Mutations in a nanobody modelled against a Rhodobacterales DUF3572 protein

The starting design is a 119-residue nanobody that sits against a largely helical face of its target, a DUF3572 domain-containing protein from Rhodobacterales. All structures here are predictions, and every statement about binding comes from scoring their interfaces, with nothing measured.

Target sequence: MKNKEYAEVKALEALNWLSKNPDRLADFLHLNGASISDIFERSKDPEFLVFIIEYCLSSDEIAIECSYALSIKPEELMEILSLLPGGDSYNWT

Starting nanobody sequence: QVQLVESGGGLVQPGGSLRLSCAASGSTSNLILMGWYRQAPGEQRESVASMFSGDLTDYADSVKGRFTISRDNAKNTVALQMNSLKPEDTAVYYCHALFIRRRSLEDYWGQGTQVTVSS

Predicted structure:
Amino acid sequence: MKNKEYAEVKALEALNWLSKNPDRLADFLHLNGASISDIFERSKDPEFLVFIIEYCLSSDEIAIECSYALSIKPEELMEILSLLPGGDSYNWT
Amino acid sequence: QVQLVESGGGLVQPGGSLRLSCAASGSTSNLILMGWYRQAPGEQRESVASMFSGDLTDYADSVKGRFTISRDNAKNTVALQMNSLKPEDTAVYYCHALFIRRRSLEDYWGQGTQVTVSS
Repeated sequence: MKNKEYAEVKALEALNWLSKNPDRLADFLHLNGASISDIFERSKDPEFLVFIIEYCLSSDEIAIECSYALSIKPEELMEILSLLPGGDSYNWT
Repeated sequence: QVQLVESGGGLVQPGGSLRLSCAASGSTSNLILMGWYRQAPGEQRESVASMFSGDLTDYADSVKGRFTISRDNAKNTVALQMNSLKPEDTAVYYCHALFIRRRSLEDYWGQGTQVTVSS
């Protein structure tokens, strides 16, 4: 059963993946108007994990890379997003 | 249960150099970020330099071009090379580390090391 706790675990795995991929991490920070030092303070925000998963969904290429690192299918990223706090407002139309 | 051990602080003349080192020990799996903060008397603690496990770095504007963060071969150790030191760099410097745990982020701080730049 996938639930909020599963989604939070997967989103933290995505952060770990970003932390080891400097080009993707820099891209994520730039898109969010953030510096590396902001990561610590931003990580205290309940919506922080949503921003991580939204980044992973921002292109097909990134979604494939992220989902491979997480050992999930790319389409599961949308399910993960919907289970995170604040993530159910996301719309792919 | 992570312990951060700092070394390298001291007194130096303006224009001088110091090298700080910080090593993390204990439950060190899933370290994602290590860095340095500093706090001068009467001021808020501020970020100085940070390095992600994938080697992406960031610096405060006030230290760019003068300070260099680097990772030691141990991978759970970071150093801060401080060149062209100025009196305004005088502060207590703290090592900081951020770890991913299964369902949370955990951070740890060192005890701090004094850096004094004075003629």

Residues are numbered sequentially along each chain, without an antibody numbering scheme. In CDR1, Ile32 rests against target Leu15 and Ser19, and Leu33 against target Ile36. In CDR2, Phe52 covers target Ser19, Leu25, Ile36 and Ile39, with Leu56 alongside, while Ser53 and Gly54 hydrogen-bond to target Ser19. CDR3 places Ile100 and Leu105 by target Leu12 and Leu15, sets His96, Leu98 and Asp107 against target Phe40, and reaches target Glu5 through Arg103. Each candidate is made from, and compared with, the best design so far.

The first candidate combines R103G and S104A and is predicted to bind about as tightly as the start. Arg103 lay against target Glu5 and Val9 and formed a salt bridge with Glu5, whereas glycine only grazes Val9 and Leu12. Position 104 stays marginal. Binder Ile32 gains contact with target Asn16, which may offset the losses. The starting design is retained.

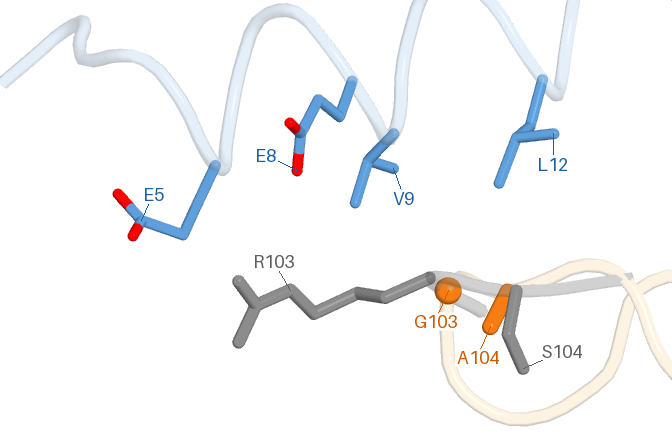
R103G and S104A near target Glu5, Glu8, Val9 and Leu12, with old side chains in gray, new ones in orange and target residues in blue. In every panel, a dashed line is a polar contact in that particular model; the discussion ignores those that don't recur across predictions.

With R102W and D107E, the nanobody is predicted to bind more tightly. Arg102 met target Val9, and the broad tryptophan ring reaches Glu5 as well. Glu107 keeps the contact that aspartate made with target Phe40. Nearby, binder Arg103 gains a salt bridge to target Glu8 and binder Leu105 reaches Phe40, although Ser53 loses a hydrogen bond. Neither mutation can be credited alone, and both are carried forward.

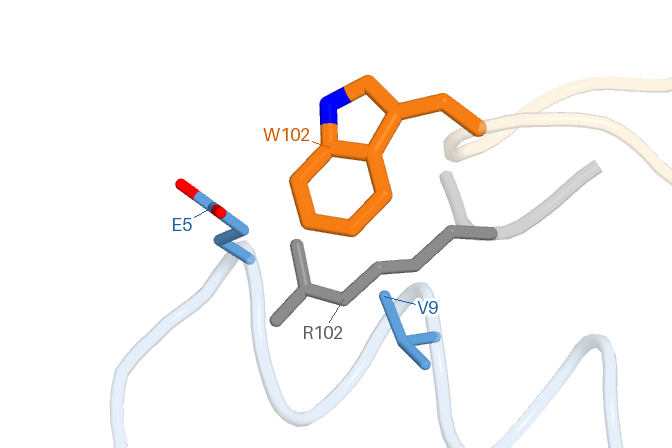
R102W beside target Glu5 and Val9.

The pairing of T57D and L105H is far inferior by the score. Leu105 was seated against target Leu15, Phe40 and Ser43, but histidine meets only Leu12, and the nanobody adopts a different pose. A polar ring may suit this mostly nonpolar site poorly, though the new charge at position 57, just within reach of target Ile36 and Phe40, could also contribute.

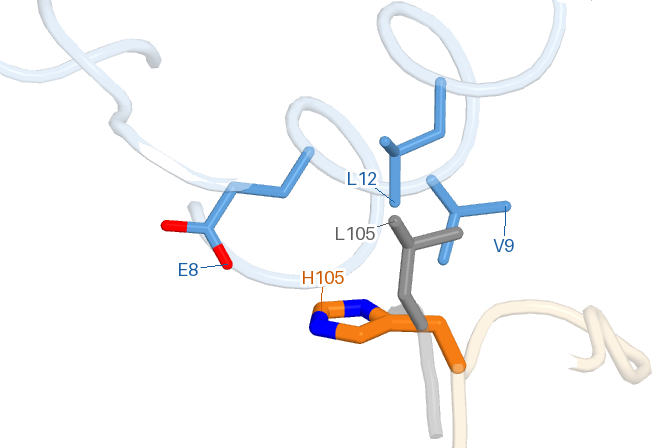
L105H near target Glu8, Val9 and Leu12, with the old binder overlaid on the new pose.

A candidate carrying S104D and L105I is predicted to bind more weakly. Aspartate, like serine, only brushes target Leu12. Ile105 keeps target Ser43 and picks up Leu12 but gives up Leu15 and Phe40. Isoleucine branches closer to the backbone than leucine, which may limit its reach into this site.

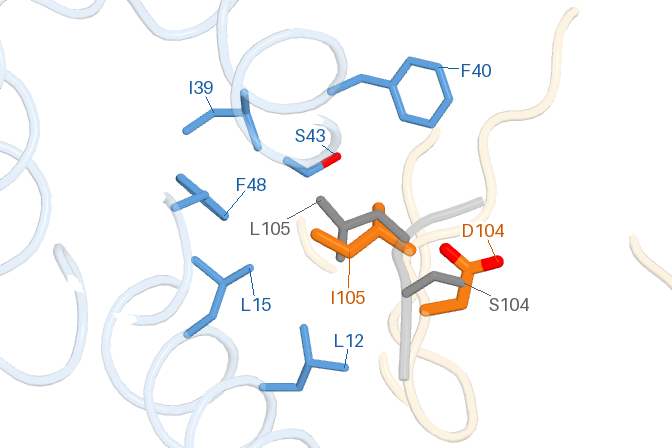
L105I and S104D with target Leu12, Leu15, Ile39, Phe40, Ser43 and Phe48.

E106Q is predicted to be very harmful. Glu106 only skims target Phe40, and glutamine makes no consistent contact. Elsewhere, binder Leu33, Trp102 and Arg103 lose contact with target Ile36, Val9 and Glu5, respectively. The acid may help to hold CDR3 in shape, but its own contacts do not explain so large an effect.

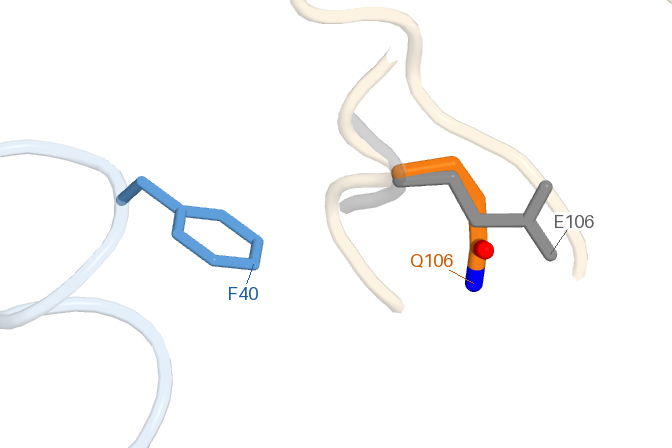
E106Q near target Phe40.

On its own, L105I is inferior by the score. Isoleucine again trades target Leu15 and Phe40 for Leu12, and the return of hydrogen bonds from binder Ser53 to target Ser19 does not compensate. This mutation is therefore enough to account for the decline seen with S104D, suggesting that shape matters here as well as hydrophobicity.

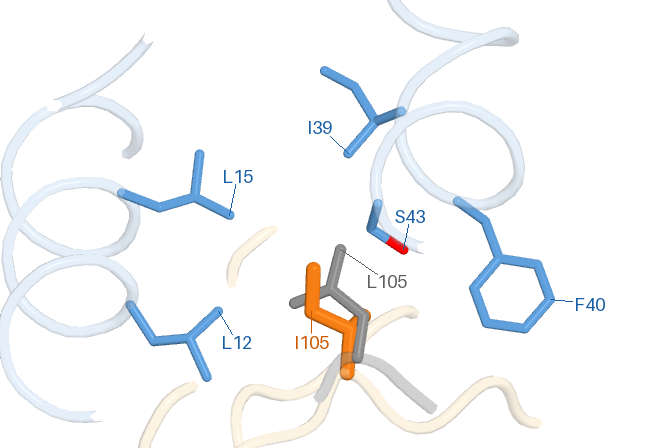
L105I with target Leu12, Leu15, Ile39, Phe40 and Ser43.

The L33W candidate is predicted to bind much more weakly. Leu33 in CDR1 nestles against target Ile36, whereas with tryptophan the complex cannot be modelled with confidence. The larger ring probably lacks room, although an uncertain structure cannot establish that.

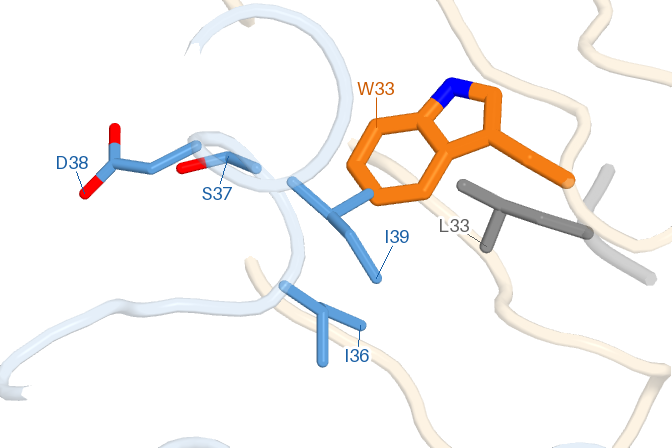
L33W near target Ile36, Ser37, Asp38 and Ile39.

L105Y gives a candidate that is far inferior by the score. Tyrosine abandons leucine's contacts with target Leu15, Phe40 and Ser43 and lies against Leu12 and Lys44 in an altered pose. Together with histidine and isoleucine, it points to a site that fits leucine closely and accepts neither these rings nor different branching.

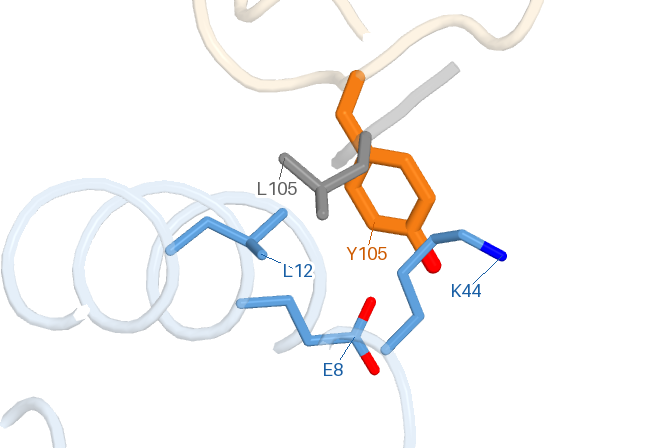
L105Y near target Glu8, Leu12 and Lys44, with the old binder overlaid on the new pose.

S53E is predicted to be harmless, with no clear benefit. In the best design so far, Ser53 has only glancing contact with target Ser19 and Lys20, and the same is true of glutamate. No salt bridge to the lysine appears, and the mutation is not kept.

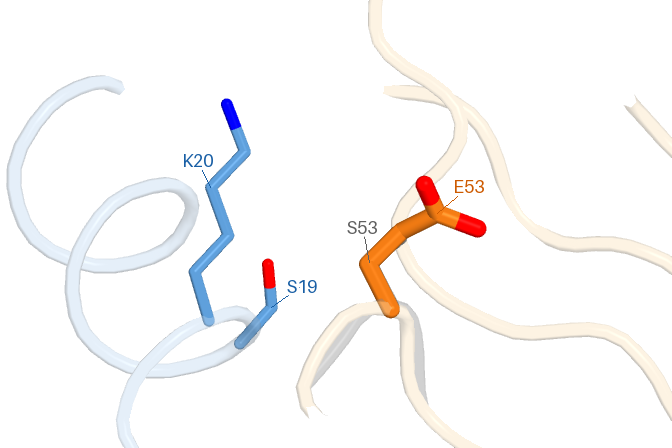
S53E beside target Ser19 and Lys20.

Together, L31Q and R103F are predicted to weaken binding greatly. Position 31 remains peripheral, near target Asn16. Arg103 lay against target Glu5 and paired with Glu8, despite the like charge of nearby Lys4; phenylalanine meets only Val9. Binder Leu33 also loses target Ile36. The missing charge pair may contribute, but the earlier tolerance of glycine, in the starting design, argues against it as a complete explanation.

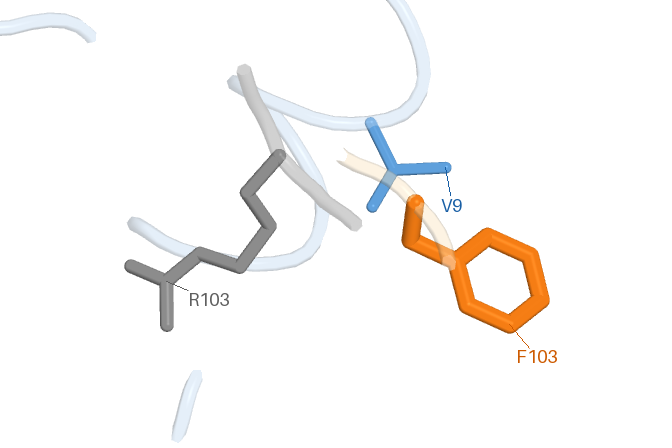
R103F near target Val9, with the old binder overlaid on the new pose.

The candidate with R101K and R103P is far inferior by the score. Lys101 loses arginine's faint contact with target Leu12, and Pro103 only skims that residue, leaving Glu5 and Glu8 behind. Binder Trp102 gains target Leu12 and Glu13, while Leu98 loses target Ile39. Proline both removes a charge and restricts the backbone, so it may reshape the loop, but its effect is not isolated.

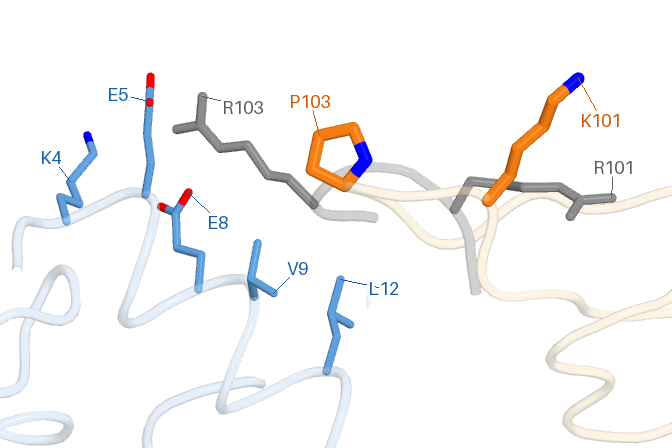
R103P and R101K with target Lys4, Glu5, Glu8, Val9 and Leu12.

S50A with W102S leaves predicted binding essentially unchanged. Alanine settles against target Ile36 more closely than serine did, while Ser102 gives up the ring's contacts with target Glu5 and Val9. Binder Ser53 regains its hydrogen bonds to target Ser19. Either the gains and losses cancel or the tryptophan contributes little. Neither mutation is kept.

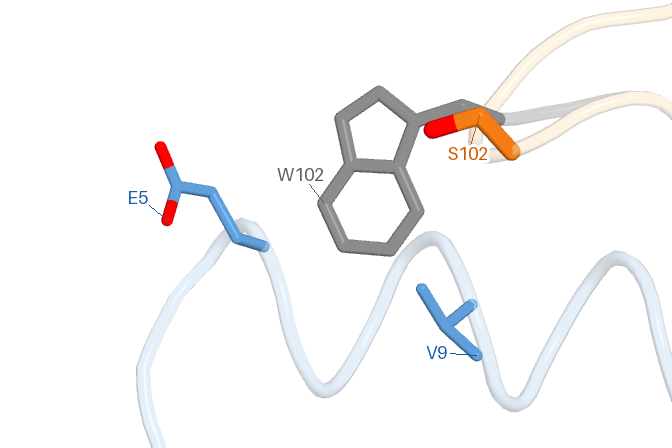
W102S near target Glu5 and Val9.

Combining S53H and R103M is predicted to be strongly harmful. Histidine makes closer contact with target Lys20 than serine did. Methionine lies along target Glu5 and Glu8 but cannot form arginine's salt bridge. Binder Ile32, Leu33 and Leu105 lose target Leu15, Ile36 and Phe40, respectively, so the disturbance is widespread and cannot be assigned to one mutation.

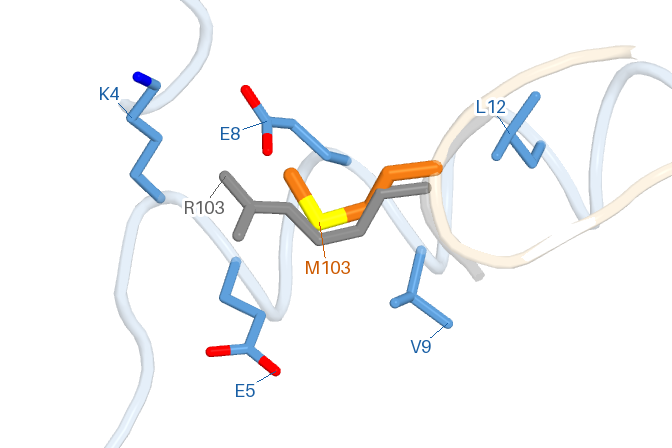
R103M with target Lys4, Glu5, Glu8, Val9 and Leu12.

T57N and S104Y yield a candidate that is superior by the score. Like the residues they replace, Asn57 only brushes target Ile36 and Tyr104 only brushes target Leu12. Binder Ser53 recovers its hydrogen bonds to target Ser19, but these also appeared in candidates that did not improve, so the contacts leave the gain unexplained. Both mutations join the best design so far.

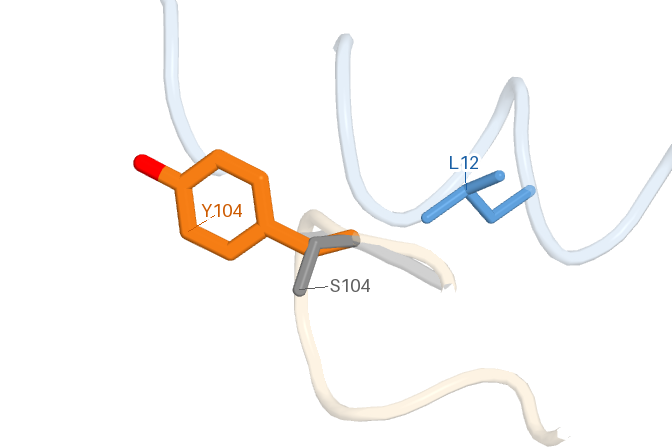
S104Y near target Leu12.

With I100S, predicted binding is much weaker. Ile100 fits against target Leu12 and Asn16, whereas serine scarcely reaches Leu12. Binder Leu33 and Trp102 also lose target Ile36 and Glu5, respectively. A small polar side chain probably leaves this stretch of helix uncovered and deprives CDR3 of a hydrophobic anchor.

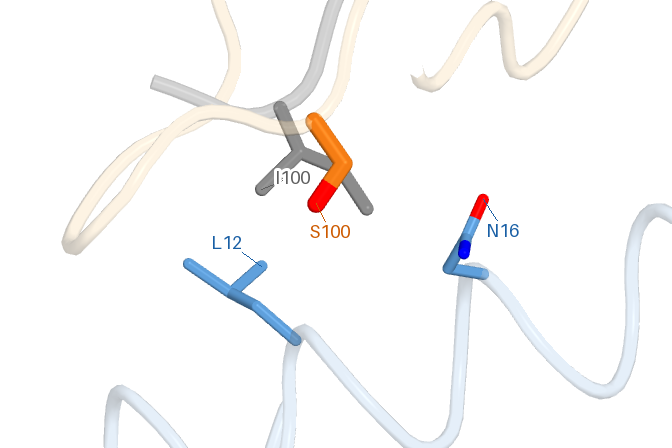
I100S beside target Leu12 and Asn16.

The F52L and D58Y candidate is far inferior by the score. Leucine retains phenylalanine's contacts with target Ser19, Leu25 and Ile36 but misses Ile39. Tyr58 keeps aspartate's contact with target Ile36 and adds Ser37. Binder Ser53 and Gly54 both lose their hydrogen bonds to target Ser19, which suggests that one or both mutations displace the CDR2 turn.

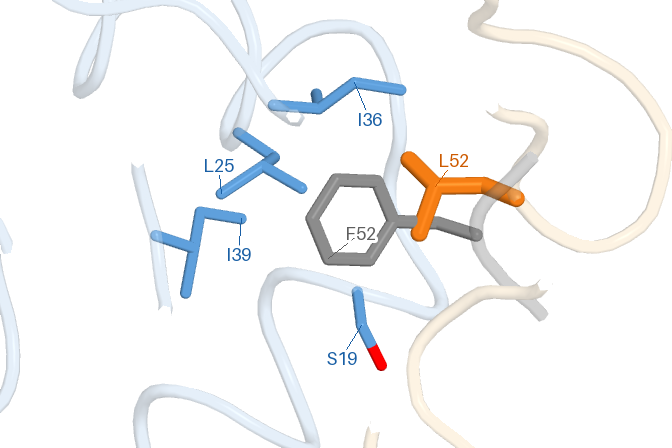
F52L with target Ser19, Leu25, Ile36 and Ile39.

G54N is predicted to bind far more weakly. Asparagine preserves glycine's backbone hydrogen bond with target Ser19, adds bonds to the backbone of Leu18 and Ser19, and presses against Lys20 and Pro22. However, binder Ser53 loses a bond to Ser19 and binder Leu56 loses Pro22. Despite the added contacts, a side chain here may crowd a close approach that suits glycine.

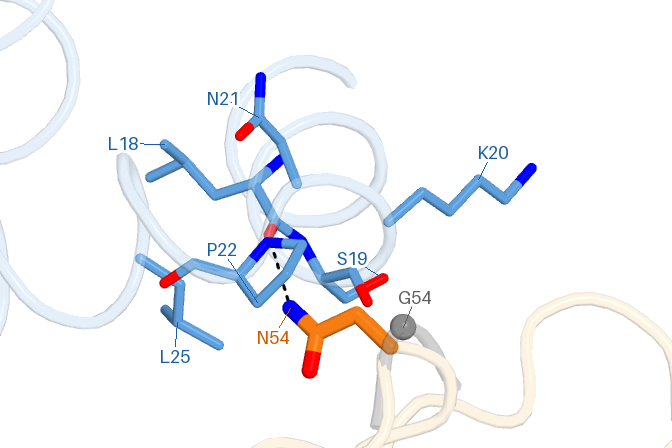
G54N with target Leu18, Ser19, Lys20, Asn21, Pro22 and Leu25.

The F52A candidate is predicted to bind more tightly. Alanine gives up the ring's close contacts, only grazing target Ser19, Leu25 and Ile36. In exchange, binder Leu33 reaches target Ile39, Ser50 settles against target Ile36, and Ser53 replaces its earlier bonds to target Ser19 with one between the two backbones. Removing bulk may let the neighbouring residues seat better, something leucine, tried only with D58Y, might still be too large to allow. The mutation is kept.

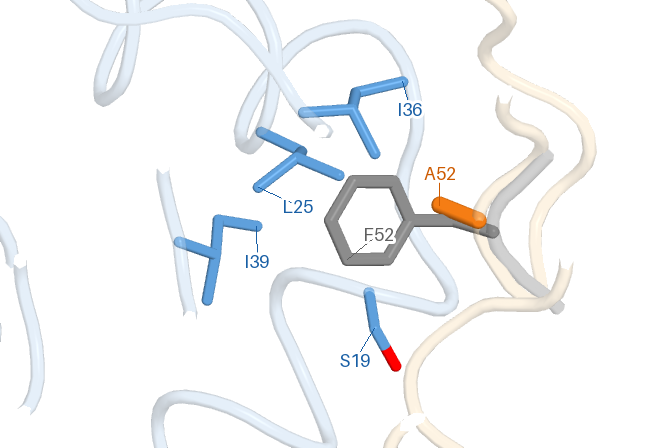
F52A with target Ser19, Leu25, Ile36 and Ile39.

The best design overall carries F52A, T57N, R102W, S104Y and D107E. It is far superior to the start by the score, and its interface is modelled with confidence.

Final nanobody sequence: QVQLVESGGGLVQPGGSLRLSCAASGSTSNLILMGWYRQAPGEQRESVASMASGDLNDYADSVKGRFTISRDNAKNTVALQMNSLKPEDTAVYYCHALFIRWRYLEEYWGQGTQVTVSS

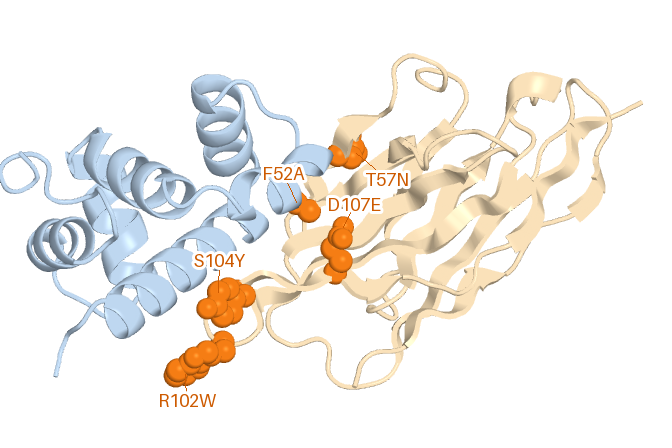
The final complex, with the target in pale blue, the binder in pale orange and side chains that differ from the start as orange spheres.

For this target, the predictions favor well-fitted aliphatic side chains against its nonpolar helical surface. Binder Leu105 serves target Leu12, Leu15, Phe40 and Ser43, Ile100 covers target Leu12 and Asn16, and Leu33 meets target Ile36 and Ile39. Ile32, Leu56 and Leu98 extend this surface, although none was varied. In CDR2, the predictions favor alanine at 52 and glycine at 54, with the backbones of residues 53 and 54 bonded to target Ser19.

Among the charged residues, Glu106 is favored despite its slight contact. Arg103, paired with target Glu5 and Glu8, is the safer choice at its position, though the evidence comes only from double mutations and glycine was tolerated in the starting design. Asn57 with Tyr104, and Trp102 with Glu107, are supported only as pairs. The predictions argue against rings or isoleucine at 105, tryptophan at 33, serine at 100, asparagine at 54 and glutamine at 106, and they suggest that fit matters more here than added bulk.